Engineer: The target is the single-stranded DNA-binding protein from the Cyanobacteriota/Melainabacteria group: MANLNKIILVGNLTADPEMRFTVDGSAVTKYRLAVQRPPKSDGGESGVDFIPIVTFGRLAEISGEYLKKGKTVLVEGRIQVRSYTTTEGQSKWATEVIANVMRMLDKKGMEETPSGSEKATEAAGAGSAVDLDSEDALYDDIPF

The starting nanobody, numbered sequentially along its chain, is: EVQLVESGGGLVQAGGSLRLSCVASGITSGHLSRAWYRQPPGNERDWVATIFKTLTAYADSVKGRFTVSRDNAKNTLYLQMNSLEPEDTATYYCWDSRNRIWGQGTLVTVSS

Co-folded model of the target and the binder:
């Protein structure tokens, strides 16, 4: 039986991530990414999606240590959709991305430098500043 | 190269206390979590306690009795164990999340 559940996102954190540990000692880090929707062909409004991200284990620790509000990141993971019933009896759906890859795309240690915007595009190159995803890619299907 | 060395284990009576130390060498910058695990005789390694910056977390079986702390200047992780029970008998291991390494362990035996 073939199946595929993969999502790749680039966006900005809306707030500092929230980190905690589970009852078995695993780290969990949650944050939201603001992801711009494509421009409409008719010039209409272009919206923003606020996508919840959950990560576990060592990647959660890395995310909790290094991510801050406003950081630009690339995440890869799977979409998880869960249903629950509110105290009022309503069925509700929650969609989250369970990330197993995170790459910081912002330039590190250069925020105060006089580098121009043209050099910032080179420094924003994916993966060049942090090579954590190759080790953290082994965390796919992290339980919660 | 990074190494973790545990010490402070030994034989203690039930109700007693011990403090374990884990000295890290070769670790330079950027700290992820450090943790204590224990392996009772003939069993799997179980999580005991974790510290990440100022956040601490404990397994239910040790809450209120054990305290994890670290001294960053000495690069040392501590586990203060109070009100010890025979079920706490195990080899205690230090774990460093950044480098994914274990120490060699220190044996704690709690006699009734």
């Amino acid at each position: 039986m073939a199946n595929l559940n993969k999502i790749i996102l680039v966006g900005n954190l809306t707030a500092d991530p929230e980190m905690r540990f589970t009852v078995d000692g695993s780290a969990v880090t949650k944050y939201r990414l603001a992801v711009q929707r494509p421009p409409k062909s008719d010039g209409g409004e272009s919206g923003v999606d606020f996508i919840p991200i959950v990560t576990f284990g060592r990647l959660a620790e890395i995310s909790g240590e290094y991510l801050k509000k406003g950081k630009t990141v690339l995440v890869e993971g799977r979409i998880q959709v869960r249903s629950y019933t509110t105290t009022e009896g309503q069925s509700k759906w929650a969609t989250e991305v369970i990330a197993n890859v995170m790459r910081m795309l912002d330039k590190k240690g250069m925020e105060e430098t006089p580098s121009g915007s043209e050099k910032a595009t080179e420094a924003a190159g994916a993966g060049s500043a942090v090579d954590l995803d190759s080790e953290d890619a082994l965390y796919d299907d992290i339980p919660f | 190269e990074v190494q973790l060395v545990e010490s402070g284990g030994g034989l203690v009576q039930a109700g007693g206390s011990l403090r374990l130390s884990c000295v890290a060498s070769g670790i330079t910058s950027g700290h992820l979590s450090r943790a204590w695990y224990r392996q009772p005789p003939g069993n799997e390694r179980d999580w005991v306690a974790t510290i990440f910056k100022t956040l601490t977390a404990y397994a239910d079986s040790v809450k209120g009795r054990f305290t994890v702390s670290r001294d960053n200047a000495k690069n040392t992780l501590y586990l203060q164990m109070n009100s010890l029970e025979p079920e706490d008998t195990a080899t205690y291991y230090c774990w460093d999340s950044r480098n994914r390494i274990w120490g060699q362990g220190t044996l704690v035996t709690v006699s009734s």

Analyst: None of these binders has been made or tested, so every structure and binding effect here is a prediction.

Engineer: Should S97N be avoided?

Analyst: Yes, predicted binding drops sharply. The binder's S97, in CDR3, hydrogen bonds to the target's E61 and makes a backbone hydrogen bond with its R58. With asparagine, no reliable complex emerges. The longer amide may not fit where the small hydroxyl does.

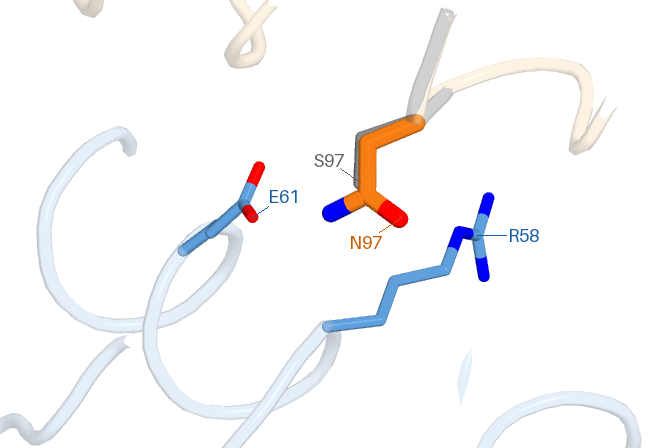
S97N near the target's R58 and E61, with the old side chain gray, the new one orange and target residues blue. The close-ups each come from a single predicted structure, whose polar contacts are dashed; the text goes by what most predictions agree on, which may be fewer bonds.

Engineer: Before I put F52L on the order sheet, does it hurt binding?

Analyst: Yes, modelled binding suffers badly. The binder's F52, in CDR2, lies against the target's M19, F21, E61 and E65, reaching both strand and helix. The leucine variant has no dependable placement. In this setting, a smaller side chain may leave too much of that surface uncovered.

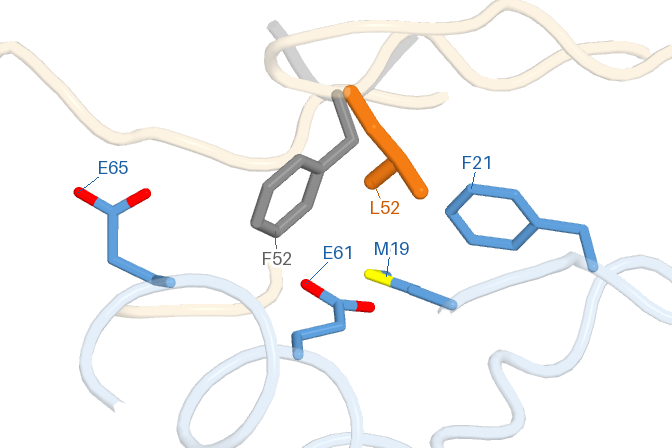
F52L with the target's M19, F21, E61 and E65.

Engineer: Would R100K hurt how this binder sticks to the target?

Analyst: Yes, it's predicted to hurt. The binder's R100, in CDR3, rests against the target's R58 despite their shared positive charge. Lysine keeps that charge, and the binding mode becomes uncertain. Arginines can stack their flat guanidinium groups, which may be what lysine lacks.

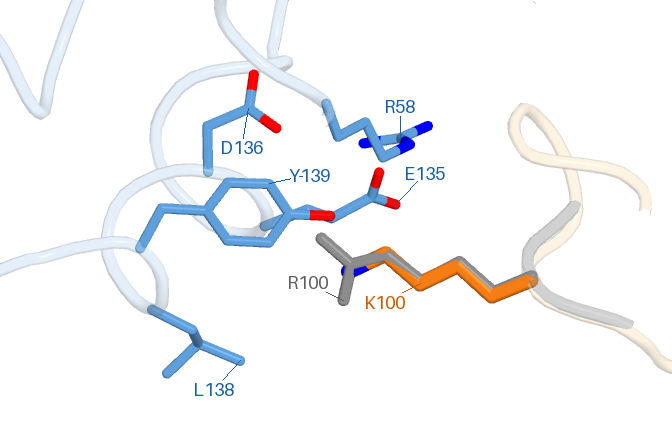
R100K with the target's R58, E135, D136, L138 and Y139.

Engineer: Does S33D/R100K leave binding unchanged?

Analyst: No, computed binding goes far down, with no convincing complex. The binder's S33, in CDR1, holds the target's E61 through side-chain and backbone hydrogen bonds. Aspartate would put a negative charge beside that glutamate. This fares worse than R100K alone, which suggests that S33D adds its own penalty.

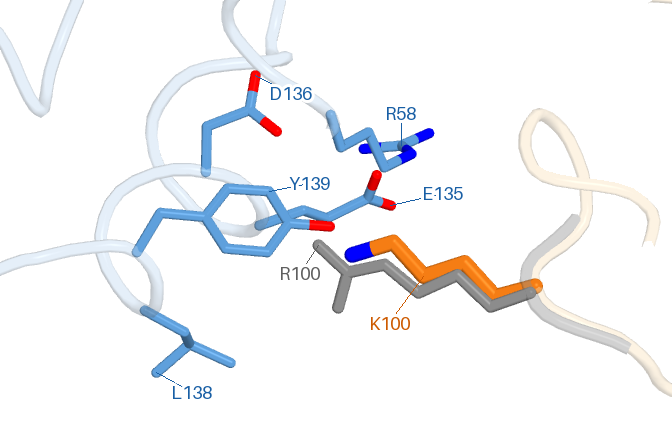
R100K, from the S33D/R100K pair, with the target's R58, E135, D136, L138 and Y139.

Engineer: Does S33T/S97Y improve binding?

Analyst: No, the prediction is much worse, and the binder's position is unresolved. Both original serines hydrogen bond to the target's E61. Threonine adds a methyl group and tyrosine a whole ring, so crowding is plausible, though I can't divide the blame.

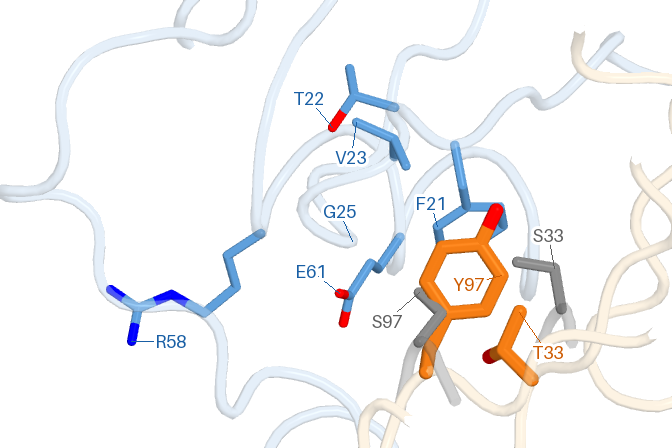
S33T/S97Y with target residues including F21, R58 and E61.

Engineer: Should H31R be avoided?

Analyst: Not necessarily; it's predicted to be neutral. The binder's H31, in CDR1, only grazes the target's E65, while arginine forms a salt bridge with it. A charge pair at the rim may gain little over contact with water. The starting sequence remains the working design.

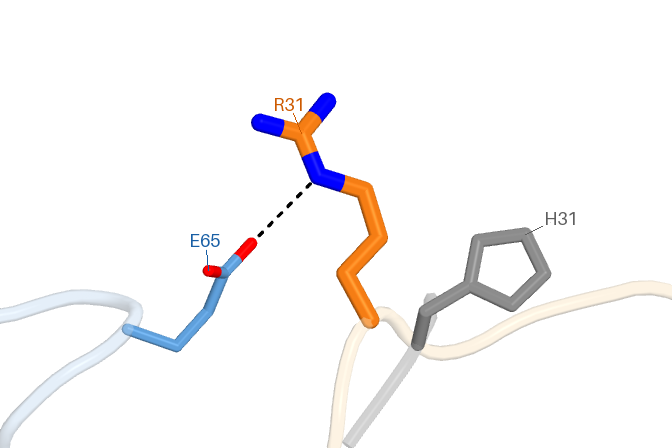
H31R beside the target's E65.

Engineer: Before I order H31K/F52V, does it hurt binding?

Analyst: Yes, expected binding falls steeply, and no credible arrangement appears. The binder's H31 has just a glancing contact with the target's E65, whereas F52 covers a broad patch. I suspect the short valine more, but this trial doesn't separate the replacements.

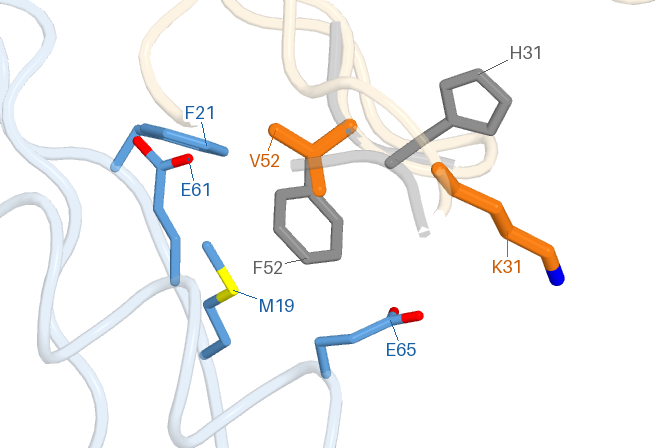
H31K/F52V with the target's M19, F21, E61 and E65.

Engineer: Would A57G hurt how the binder sticks?

Analyst: No, it should help, actually. The binder's A57, in CDR2, packs against the target's F21. Glycine hardly reaches that ring, and the binder's F52 loses its F21 contact too. Those losses don't explain a gain, though a more flexible backbone might let the loop settle better. A57G enters the working design.

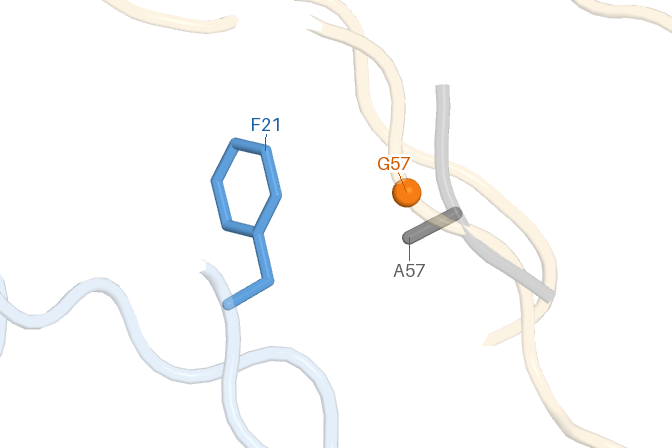
A57G beside the target's F21.

Engineer: Does S29L/H31K leave binding unchanged?

Analyst: Yes, essentially unchanged in the prediction. The binder's position 29, in CDR1, makes no lasting target contact as serine or leucine. Its H31 now leans on the target's E65, and lysine does the same. This edge seems tolerant, and neither replacement is kept.

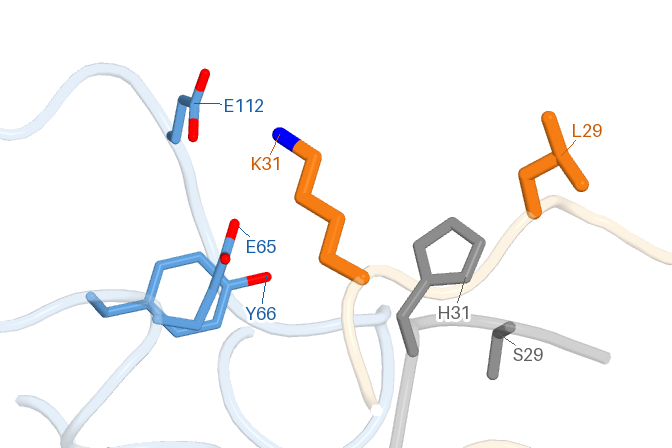
S29L/H31K with the target's E65, Y66 and E112.

Engineer: Does S33G improve binding?

Analyst: No, it makes predicted binding far worse. Glycine removes the binder's hydroxyl that bonds to the target's E61, and no trustworthy complex remains. Since this is a single replacement, it points directly to the serine's importance, probably through that bond and perhaps by steadying the loop.

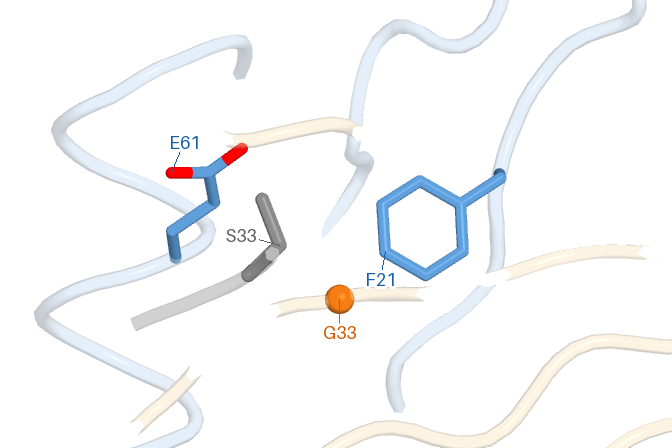
S33G with the target's F21 and E61.

Engineer: Should L55I/R98Y be avoided?

Analyst: Yes, modelled binding drops a long way. The binder's L55, in CDR2, now touches the target's M19 and F21, but isoleucine reaches only F21. In CDR3, tyrosine preserves R98's backbone hydrogen bond with the target's R58. Losing M19 may matter, though a cost from the tyrosine can't be excluded.

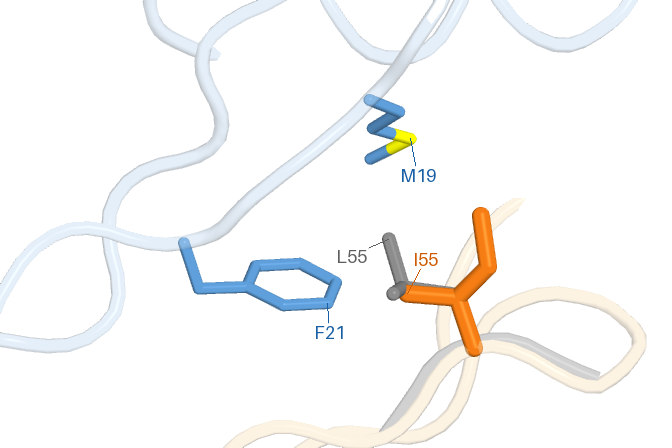
L55I, from the L55I/R98Y pair, with the target's M19 and F21.

Engineer: Before G30K/L55K goes on the order sheet, does it hurt binding?

Analyst: Yes, it's predicted to suffer heavily. The binder's G30, in CDR1, brushes the target's E65 and Y66, while K30 finds no stable partner. K55 keeps the target's M19 but loses F21. The binder also shifts: its L32 leaves the target's E61 and I62, and its S33 loses the backbone bond to E61. That weaker hold on the helix may be the cost, and either lysine could cause it.

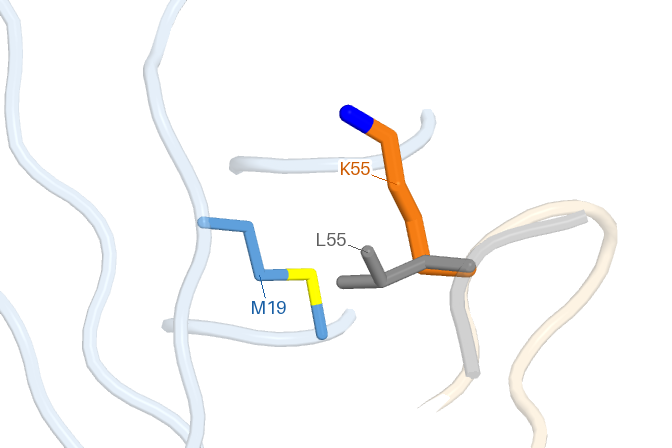
L55K, from the G30K/L55K pair, beside the target's M19.

Engineer: Would F52L/R98N hurt how the binder sticks?

Analyst: No, it's expected to help, and the pair joins the working design. Leucine keeps the phenylalanine's contacts with the target's M19, E61 and E65, dropping G64. N98 hydrogen bonds to the target's R58 through its side chain, where R98 had a backbone bond, and removes a positive charge near that arginine.

The binder shifts, and its K53 and T54 gain backbone hydrogen bonds with the target's E65, with T54 adding a side-chain bond. These apparently outweigh the loss of K53's salt bridge to E65, S33's backbone bond to E61 and framework W47's contact with the target's V23. F52L alone fared badly in the starting design, so its effect seems to depend on G57, N98 or both.

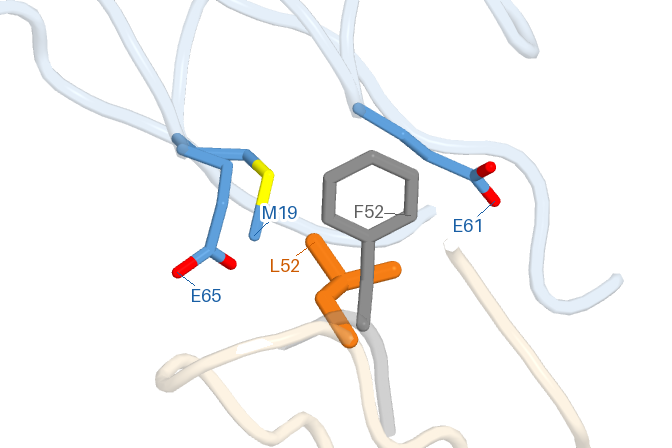
F52L, from the F52L/R98N pair, with the target's M19, E61 and E65.

Engineer: Does T50L leave binding unchanged?

Analyst: No, computed binding plunges. The binder's T50, in CDR2, sits against the target's F21, and with leucine the complex is no longer well defined. A more hydrophobic residue might seem suited to an aromatic ring, but there is probably too little room.

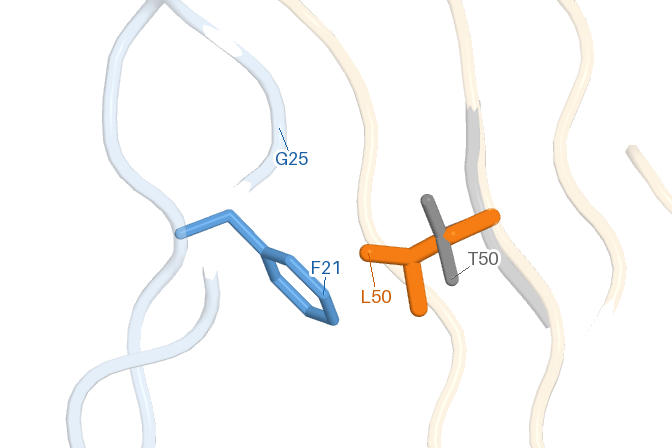
T50L with the target's F21 and G25.

Engineer: Does L55H/T56I improve binding?

Analyst: Yes, it's predicted to, and both are carried forward. The binder's L55 now packs against the target's M19 and E65 and has a backbone hydrogen bond with E65. Histidine retains the M19 contact and the backbone bond, and adds a side-chain bond to E65. Position 56 only skims the target's F21 either way, and the binder's K53 stops packing against E65. The new bond is a plausible cause, but neither replacement is tried alone.

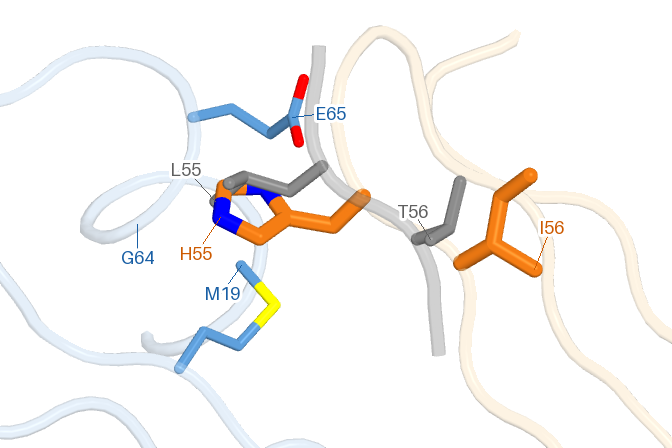
L55H/T56I with the target's M19, G64 and E65.

Engineer: Should L32K/S33T be avoided?

Analyst: Yes, predicted binding drops. The binder's L32, in CDR1, nestles among the target's R58, E61, I62, E65 and Y66. Lysine makes no consistent contact despite the nearby glutamates, and the binder moves. T33 keeps the serine's hydrogen bond to E61, so the lost leucine packing is the likelier cause.

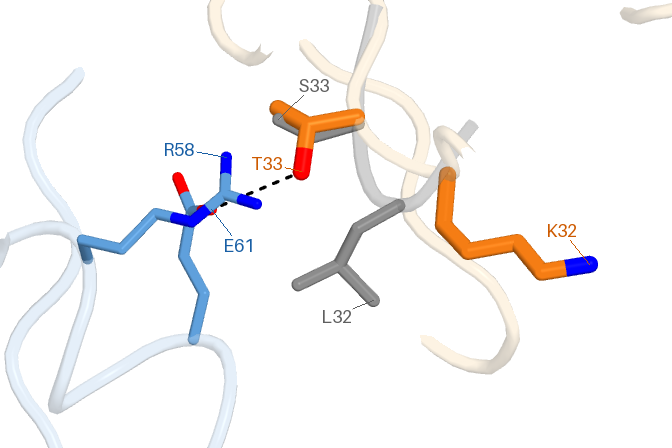
L32K/S33T with the target's R58 and E61.

Engineer: Before I order K53Y/G57L, does it hurt binding?

Analyst: Yes, modelled binding is far weaker, with no reliable placement. The binder's K53 has a backbone hydrogen bond with the target's E65, and its G57 lies just within reach of F21. Leucine could crowd that ring, consistent with glycine faring better than alanine, but tyrosine might also disturb the loop.

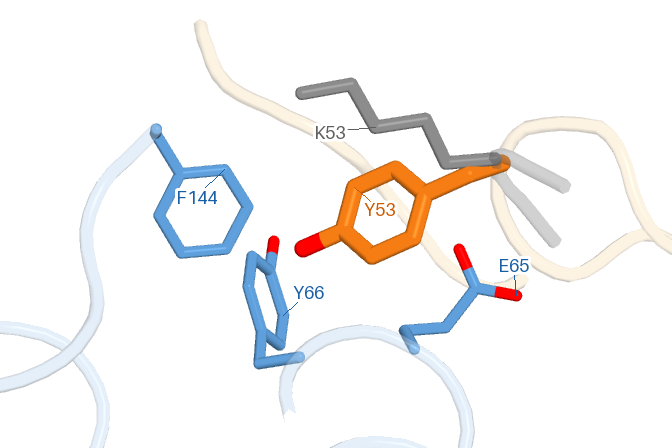
K53Y, from the K53Y/G57L pair, with the target's E65, Y66 and F144.

Engineer: Which design comes out best overall?

Analyst: The one carrying F52L/L55H/T56I/G57 in CDR2, with that glycine coming from A57G, and R98N in CDR3. Its predicted binding is far better than the start's, although confidence in the interface is only moderate. Its sequence is: EVQLVESGGGLVQAGGSLRLSCVASGITSGHLSRAWYRQPPGNERDWVATILKTHIGYADSVKGRFTVSRDNAKNTLYLQMNSLEPEDTATYYCWDSNNRIWGQGTLVTVSS

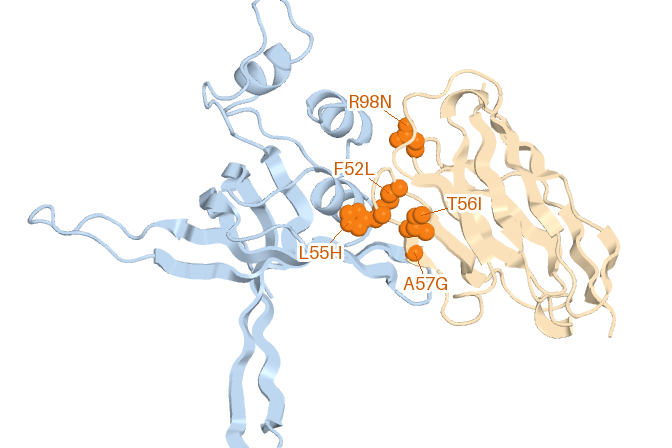
The final complex, with the target pale blue, the binder pale orange and side chains that differ from the start as orange spheres.

Engineer: So what does this target want from a binder?

Analyst: The predictions favor a close fit to the target's helical stretch from R58 to Y66 and the neighboring strand residues M19 and F21. On the helix, they favor a hydrophobic leucine at binder position 32, a small hydroxyl at 33 for the target's E61, and small neutral polar residues, S97 and N98, for its R58. Arginine fares better than lysine at binder position 100.

The target's E65 is best met by hydrogen bonds from binder positions 53 to 55, with H55 also touching M19. Binder position 52 supplies hydrophobic packing between strand and helix, with leucine succeeding only alongside other replacements. Around the target's F21, the predictions favor the binder's W47, a compact threonine at 50 and glycine at 57.

They argue against extra bulk at binder positions 50 and 97, and probably 57, against glycine or aspartate at 33, and probably against lysine at 32. Adding positive charge at 31 brings no predicted gain, even when it forms a salt bridge.